# Changing a minibinder against a mycobacterial DUF222 protein

The target is a DUF222 domain-containing protein from an unclassified Mycobacterium: MNVSQVSQVTQKLQVARNLVAQGWIAGGHVSLGTDGLRRYCARGALNKAFFGRATSQAEMTPDDELRLAQRLLAEAMHGSVLDGSDATAIRHAISTWNDSRAGRNPKAHVLAAFDMAIAECQRLEAHAE

The starting design is a 63-residue minibinder: QSPSSRRRRMLEMLAAILRALKKMLKAYLKMGGLSPETEKIIRKMIMDIEDMMEDLQDEIEQQ

Folding the sequences together gives this model.
């Protein structure tokens, strides 16, 4: 991937992070709160950033930028390299990790994972042509 | 009540119904004992419900 493509992935990860920061949920891609504000899971936020819809079917179509964003986020969440995992397994890993957050501030765990993914993407950007 | 206010409330009611249906379907998956084909159908229904709810949210914001 070239510098411009990797830079776009960094931007999309940042947009998705900001969506989760505004409102986080478990057990769904997006939810409308009674306050009129939307809440997103990590996977839904990423879809919203890339396609403008948290439930977008475009997620299923091969796309190098989306696949990099998903892999970096899933690897940040799990603390390990996921080289052997296909796209379906990566998406499932993101959803399962997001939905199993426990404790006082599960949103903070998801934001930390986004921060790690963004930092790695910025490192890749610095090394891209 | 204005016509747009009635429409907004109707859309919010439909969204609440879909949310309840999604919760029921997730409970079915959690019970276990379903064939792989039945689980696939139920997971697709859940995805379709979430998509419809996102459309309803977009429509509600237009009211």
């Amino acid at each position: 991937m070239n510098v411009s493509q990797v830079s776009q992935v960094t931007q999309k990860l940042q947009v998705a992070r900001n969506l989760v920061a505004q409102g986080w949920i478990a057990g769904g891609h997006v939810s409308l709160g009674t306050d009129g504000l939307r809440r997103y899971c990590a996977r839904g936020a990423l879809n919203k950033a890339f396609f403008g819809r948290a439930t977008s079917q475009a997620e299923m179509t091969p796309d190098d930028e989306l696949r990099l964003a998903q892999r970096l986020l899933a690897e940040a969440m799990h603390g390990s390299v996921l080289d052997g995992s296909d796209a379906t397994a990566i998406r499932h890993a993101i959803s399962t990790w997001n939905d199993s957050r426990a404790g006082r501030n599960p949103k903070a765990h998801v934001l930390a994972a986004f921060d790690m993914a963004i930092a790695e993407c910025q490192r890749l950007e610095a090394h891209a042509e | 009540q204005s016509p747009s206010s009635r429409r907004r409330r109707m859309l919010e009611m439909l969204a609440a119904i879909l949310r309840a249906l999604k919760k029921m379907l997730k409970a079915y998956l959690k019970m276990g004992g379903l064939s792989p084909e039945t689980e696939k159908i139920i997971r697709k229904m859940i995805m379709d419900i979430e998509d419809m709810m996102e459309d309803l949210q977009d429509e509600i914001e237009q009211q």

The site spans the target's loop and strand residues from G27 to T34, along with R38 and the loop from R53 to T55. It offers exposed backbone, hydrophobic side chains at V30 and L32, and positive charge at R38 and R53.

Binder helix 2 meets these arginines with D51, E54, D55, D58 and E61. Its E50 hydrogen-bonds to target H29, and its Q57 lies against target L32 and R38. From helix 1, binder K26 reaches the backbone of target G27.

All structures and outcomes here are computed, and none has been tested experimentally. Each round modifies the parent, the best design so far.

## Round 1: E54→Y + E61→W

E54→Y + E61→W is predicted to diminish binding. In the parent, binder E54 pairs with target R53 and hydrogen-bonds to target A54 and T55, while binder E61 pairs with target R38. Aromatic rings cannot replace those charges, though the variant has no reliable pose and neither change can be blamed alone. The parent stays.

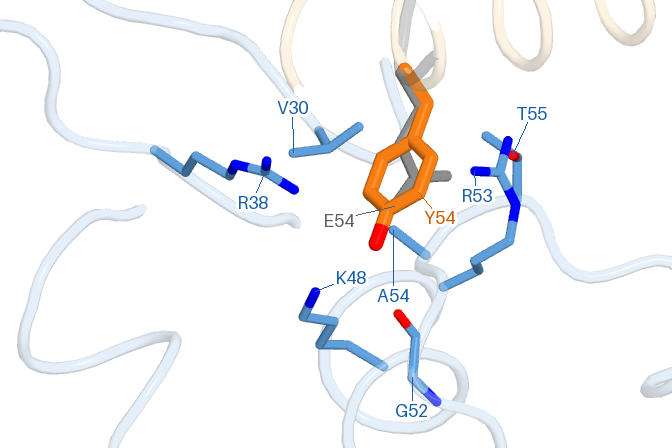
E54→Y laid onto the parent's pose near target R53, A54 and T55, with the old side chain gray, the new one orange and target residues blue. Dashes in these pictures mark polar contacts in a single prediction; the text goes by what most predictions agree on, which may be fewer bonds.

## Round 2: R19→Y + E50→A

With R19→Y + E50→A, predicted affinity falls. Binder R19 only grazes target L32 in the parent, whereas binder E50 makes a hydrogen bond to target H29 that an alanine side chain cannot. That loss may matter, but the variant's placement is uncertain and tyrosine could also contribute. Both changes are dropped.

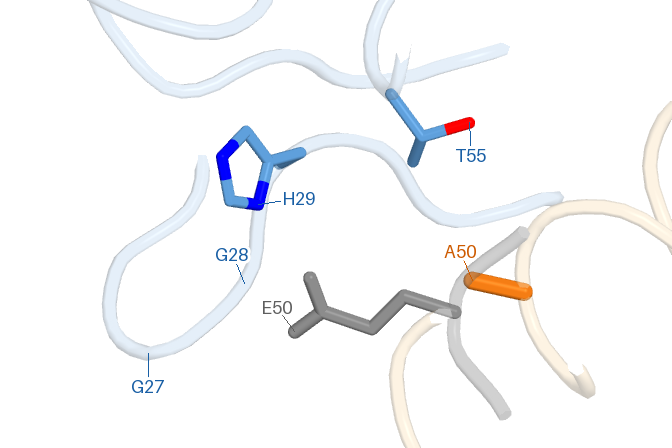
E50→A laid onto the parent's pose near target G28, H29 and T55.

## Round 3: E61→R

E61→R is computed to be unfavorable. The binder's glutamate forms a salt bridge with target R38, so reversing its charge plausibly turns attraction into repulsion. No dependable pose is available to confirm this, and the glutamate is kept.

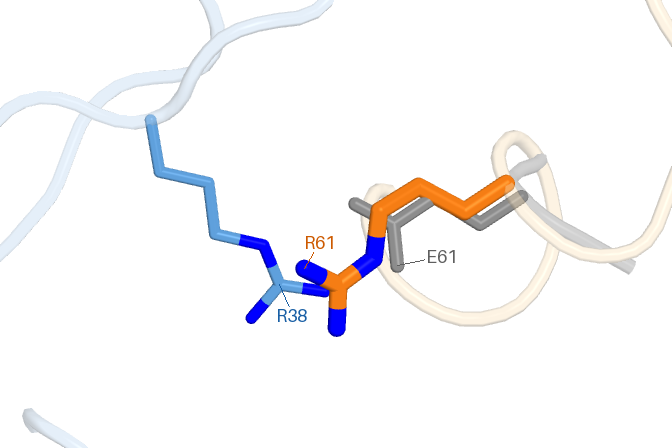
E61→R laid onto the parent's pose beside target R38.

## Round 4: E54→T

Predicted binding is reduced by E54→T. Binder E54 rests on target V30, pairs with target R53 and hydrogen-bonds to the backbone of target A54 and T55. Threonine is probably too short to do this work, and it lacks the charge. The variant cannot be placed with confidence and is set aside.

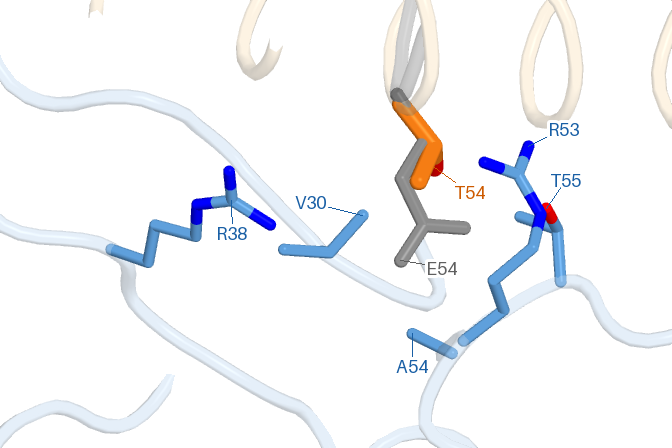
E54→T laid onto the parent's pose near target V30, R53, A54 and T55.

## Round 5: Q57→L

Q57→L is predicted to boost binding. The binder's new leucine keeps the packing against target L32 and R38, extends it to target V30 and S31, and gains a hydrogen bond from its backbone to target R38. A nonpolar side chain seems to suit this partly hydrophobic strand. This variant becomes the parent.

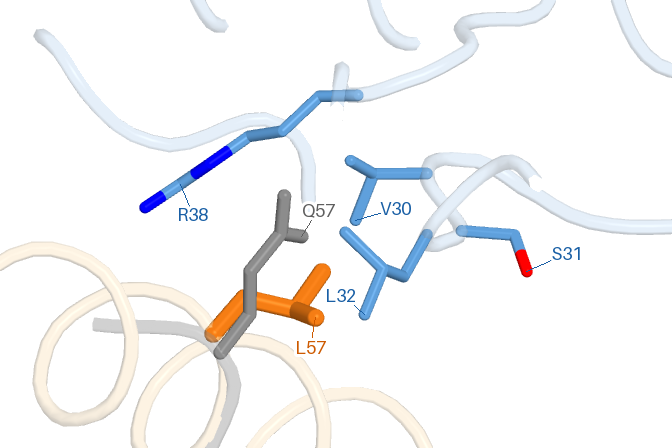
Q57→L with target V30, S31, L32 and R38.

## Round 6: E54→K + I60→L

After E54→K + I60→L, predicted binding is essentially unchanged. Binder K54 lies against target R53 without glutamate's polar network, and binder L60 loses isoleucine's faint contact with target L32. The binder adopts a different pose, which may explain why the charge reversal is tolerated. The parent is retained.

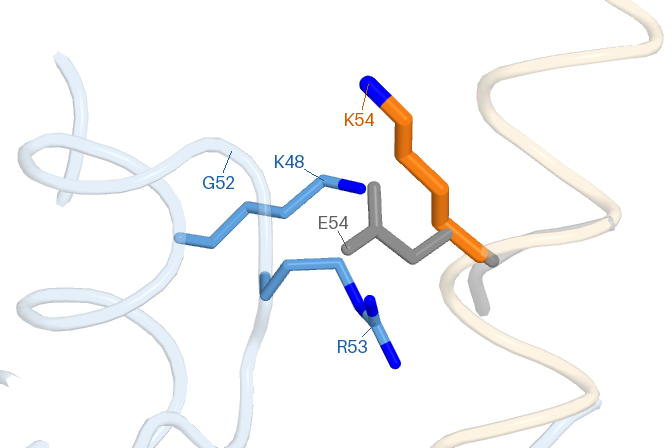
E54→K near target K48, G52 and R53, with the parent laid onto the new pose.

## Round 7: E50→D + D51→E

Predicted affinity rises with E50→D + D51→E. Binder D50 keeps the hydrogen bond to target H29 and also engages that residue's backbone. Binder E51 gives up the salt bridge to target R53, packs against target T55 instead of hydrogen-bonding to it, and bonds to target Q57. Binder K26 also settles against target G27. The new side-chain lengths may fit these loops better, though this round cannot divide the credit. Both changes carry forward.

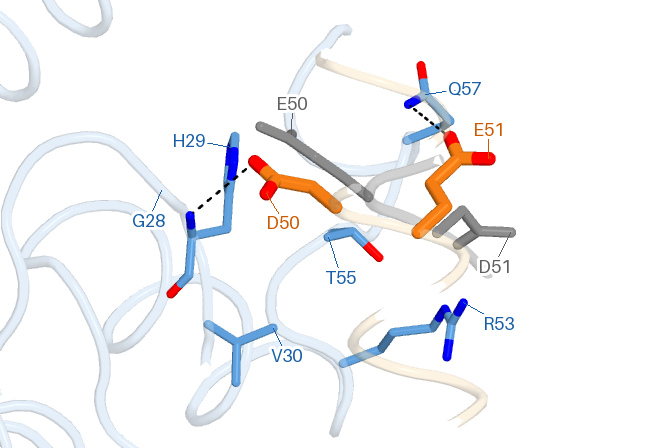
E50→D + D51→E with target H29, R53, T55 and Q57.

## Round 8: K26→N

K26→N is predicted to boost binding greatly. Asparagine, like lysine, touches target G27 and hydrogen-bonds to its backbone, so the local contacts do not explain the gain. One helical turn away, however, binder K22 gains a hydrogen bond to the backbone of target V30. The compact amide may let helix 1 seat better. N26 joins the parent.

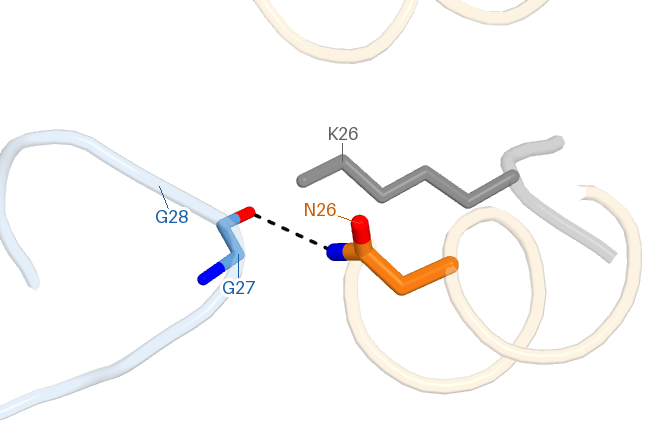
K26→N beside target G27 and G28.

## Round 9: D55→N

D55→N leaves predicted binding about the same. The salt bridge to target R53 becomes a hydrogen bond. A neutral partner may suffice because binder E54 and D58 already offer that arginine negative charge. The parent keeps D55.

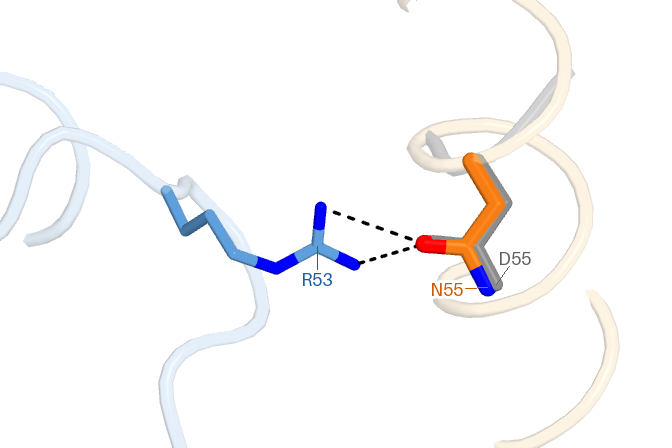
D55→N beside target R53.

## Round 10: E54→A + D58→E

Predicted affinity falls sharply with E54→A + D58→E. Alanine removes the carboxylate that holds the target's R53 to T55 loop, while lengthening binder D58 may disturb its salt bridges to target R38 and R53. No trustworthy pose emerges, and the two effects cannot be separated. Neither change is kept.

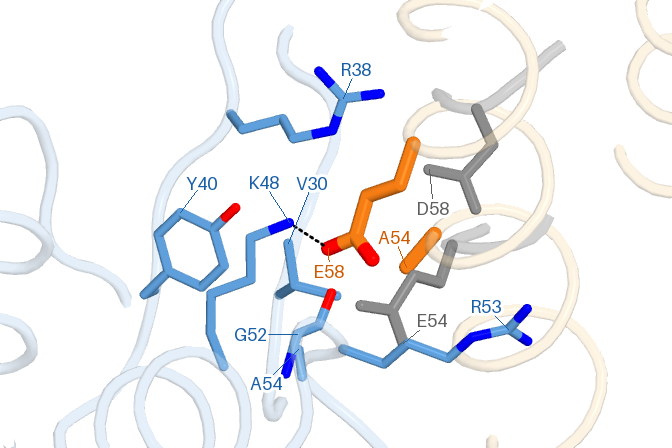
E54→A + D58→E with target V30, R38, R53 and A54.

## Round 11: D50→T

D50→T is computed to be strongly unfavorable. Aspartate nestles against target G28 and H29 and hydrogen-bonds to the latter, whereas threonine touches target V30 and T55. Binder R19, K22 and N26 lose their bonds to the backbone of target L32, V30 and G27, respectively, which suggests that helix 1 shifts. New contacts from binder K22 to target G27, and from binder M47 to target H29 and T55, apparently do not compensate. Aspartate stays.

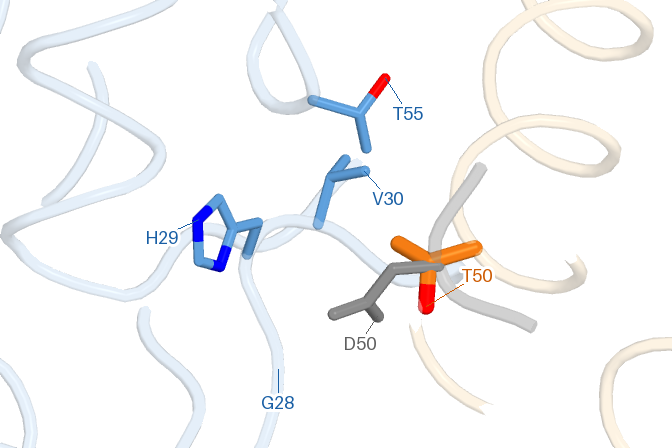
D50→T with target G28, H29, V30 and T55.

## Round 12: A15→I

Predicted affinity holds roughly steady with A15→I. Either side chain rests on target L32, and binder M47 gains packing against target H29 and T55. The added bulk brings no clear benefit, so the parent stands.

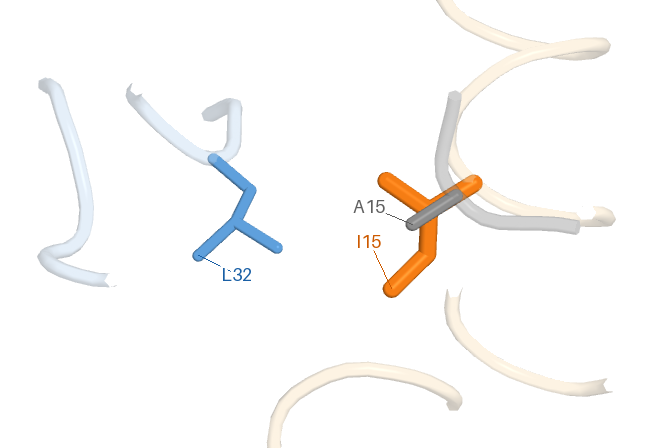
A15→I beside target L32.

## Round 13: P36→R

P36→R is computed to be about neutral. Neither proline nor arginine makes lasting contact with the target, consistent with a binder position outside the interface. The change is not adopted.

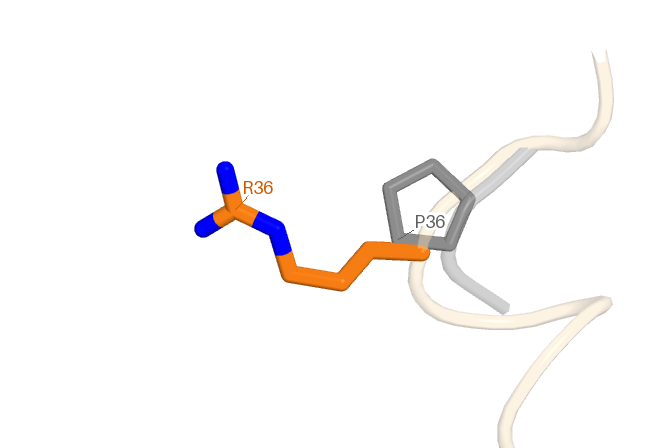
P36→R, with no target residue near enough to be drawn.

## Round 14: R19→H

With R19→H, predicted binding is much as before. Arginine's hydrogen bond to the backbone of target L32 gives way to packing and hydrogen bonding with target S31, which binder K22 now also engages. This looks like an even trade, and the parent keeps R19.

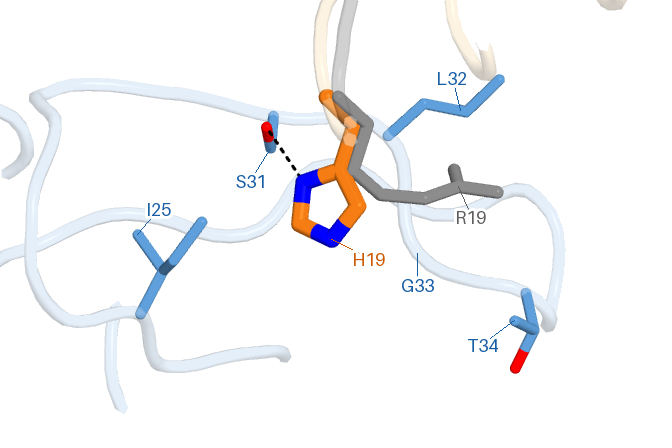
R19→H with target S31, L32, G33 and T34.

## Round 15: D50→E

D50→E is predicted to diminish binding severely. Glutamate makes the same kinds of contact with target G28 and H29, but binder K22 loses its bond to the backbone of target V30. Binder N26 and M53 also lose packing against target G27 and V30, respectively. The extra methylene may push these neighbors away, which suggests that the shorter acid contributes to the gain in round 7. The parent retains D50.

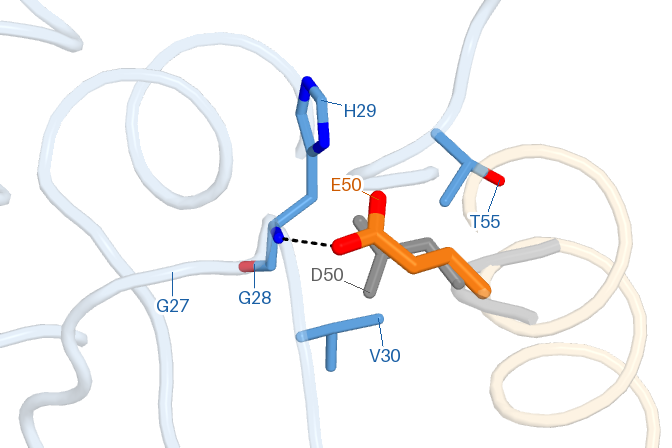
D50→E with target G27, G28, H29 and V30.

## Round 16: N26→H

Predicted binding is reduced with N26→H. Histidine preserves the contacts with target G27, and binder E12 gains packing against target L32, but binder K22 loses its bond to the backbone of target V30. Like lysine, the ring may be too large for helix 1 to seat well. Asparagine remains.

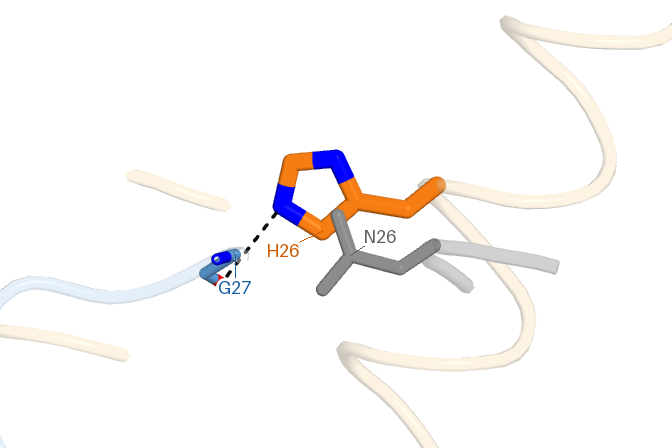
N26→H beside target G27.

## Round 17: A15→V

A15→V makes little difference to predicted affinity. Valine contacts target L32 as alanine and isoleucine do, and binder M47 picks up target H29. This position appears tolerant of aliphatic side chains of different sizes. The parent is unchanged.

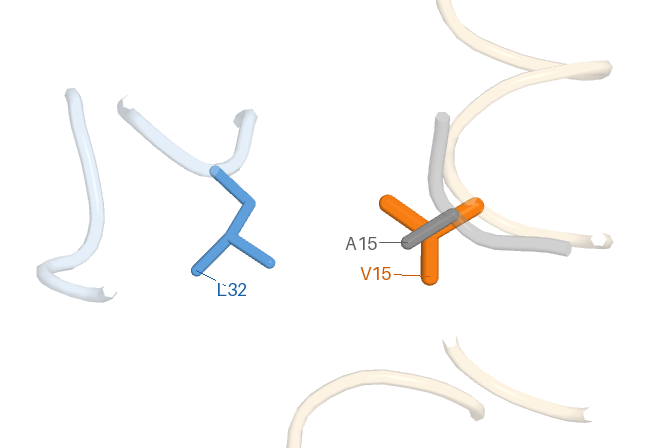
A15→V beside target L32.

## The resulting design: K26→N + E50→D + D51→E + Q57→L

The best design, with predicted binding greatly improved over the start, is: QSPSSRRRRMLEMLAAILRALKKMLNAYLKMGGLSPETEKIIRKMIMDIDEMMEDLLDEIEQQ

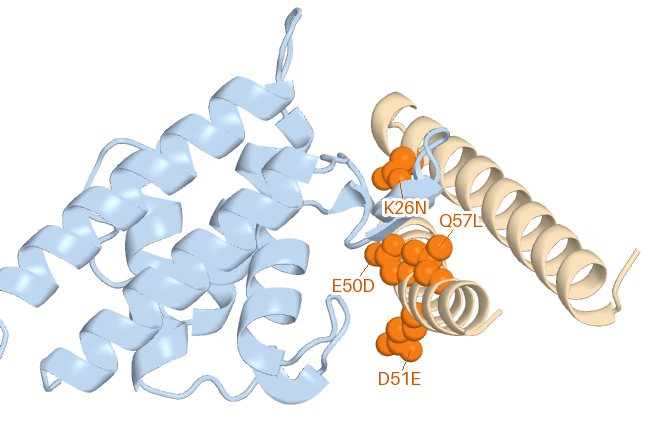
The whole final complex, with the target pale blue, the binder pale orange and the side chains that differ from the start as orange spheres.

## What this target wants from a binder

The predictions favor short polar side chains against the target's G27 to H29 loop: aspartate at binder position 50 and asparagine at 26. Glutamate or threonine at 50 and lysine or histidine at 26 fare worse. Each of those alternatives lacks the bond from binder K22 to the backbone of target V30, so a side chain is best judged by its neighbors' contacts as well as its own.

Against target V30 and L32, the predictions prefer leucine to glutamine at binder position 57, with binder M53 packing nearby. Facing target R38 and R53, they favor an acidic surface built on binder E54, D58 and E61, although D58 is never tested alone. The separate contribution of binder E51, which rests on target T55, is also unresolved.

Binder positions 15, 19, 36 and 55 tolerate the substitutions tried without a clear gain. The changes to avoid, according to the predictions, are lengthening or replacing the binder's D50, enlarging its N26, reversing the charge of its E61 and removing its E54, whose loss is tolerated only in a variant that takes another pose.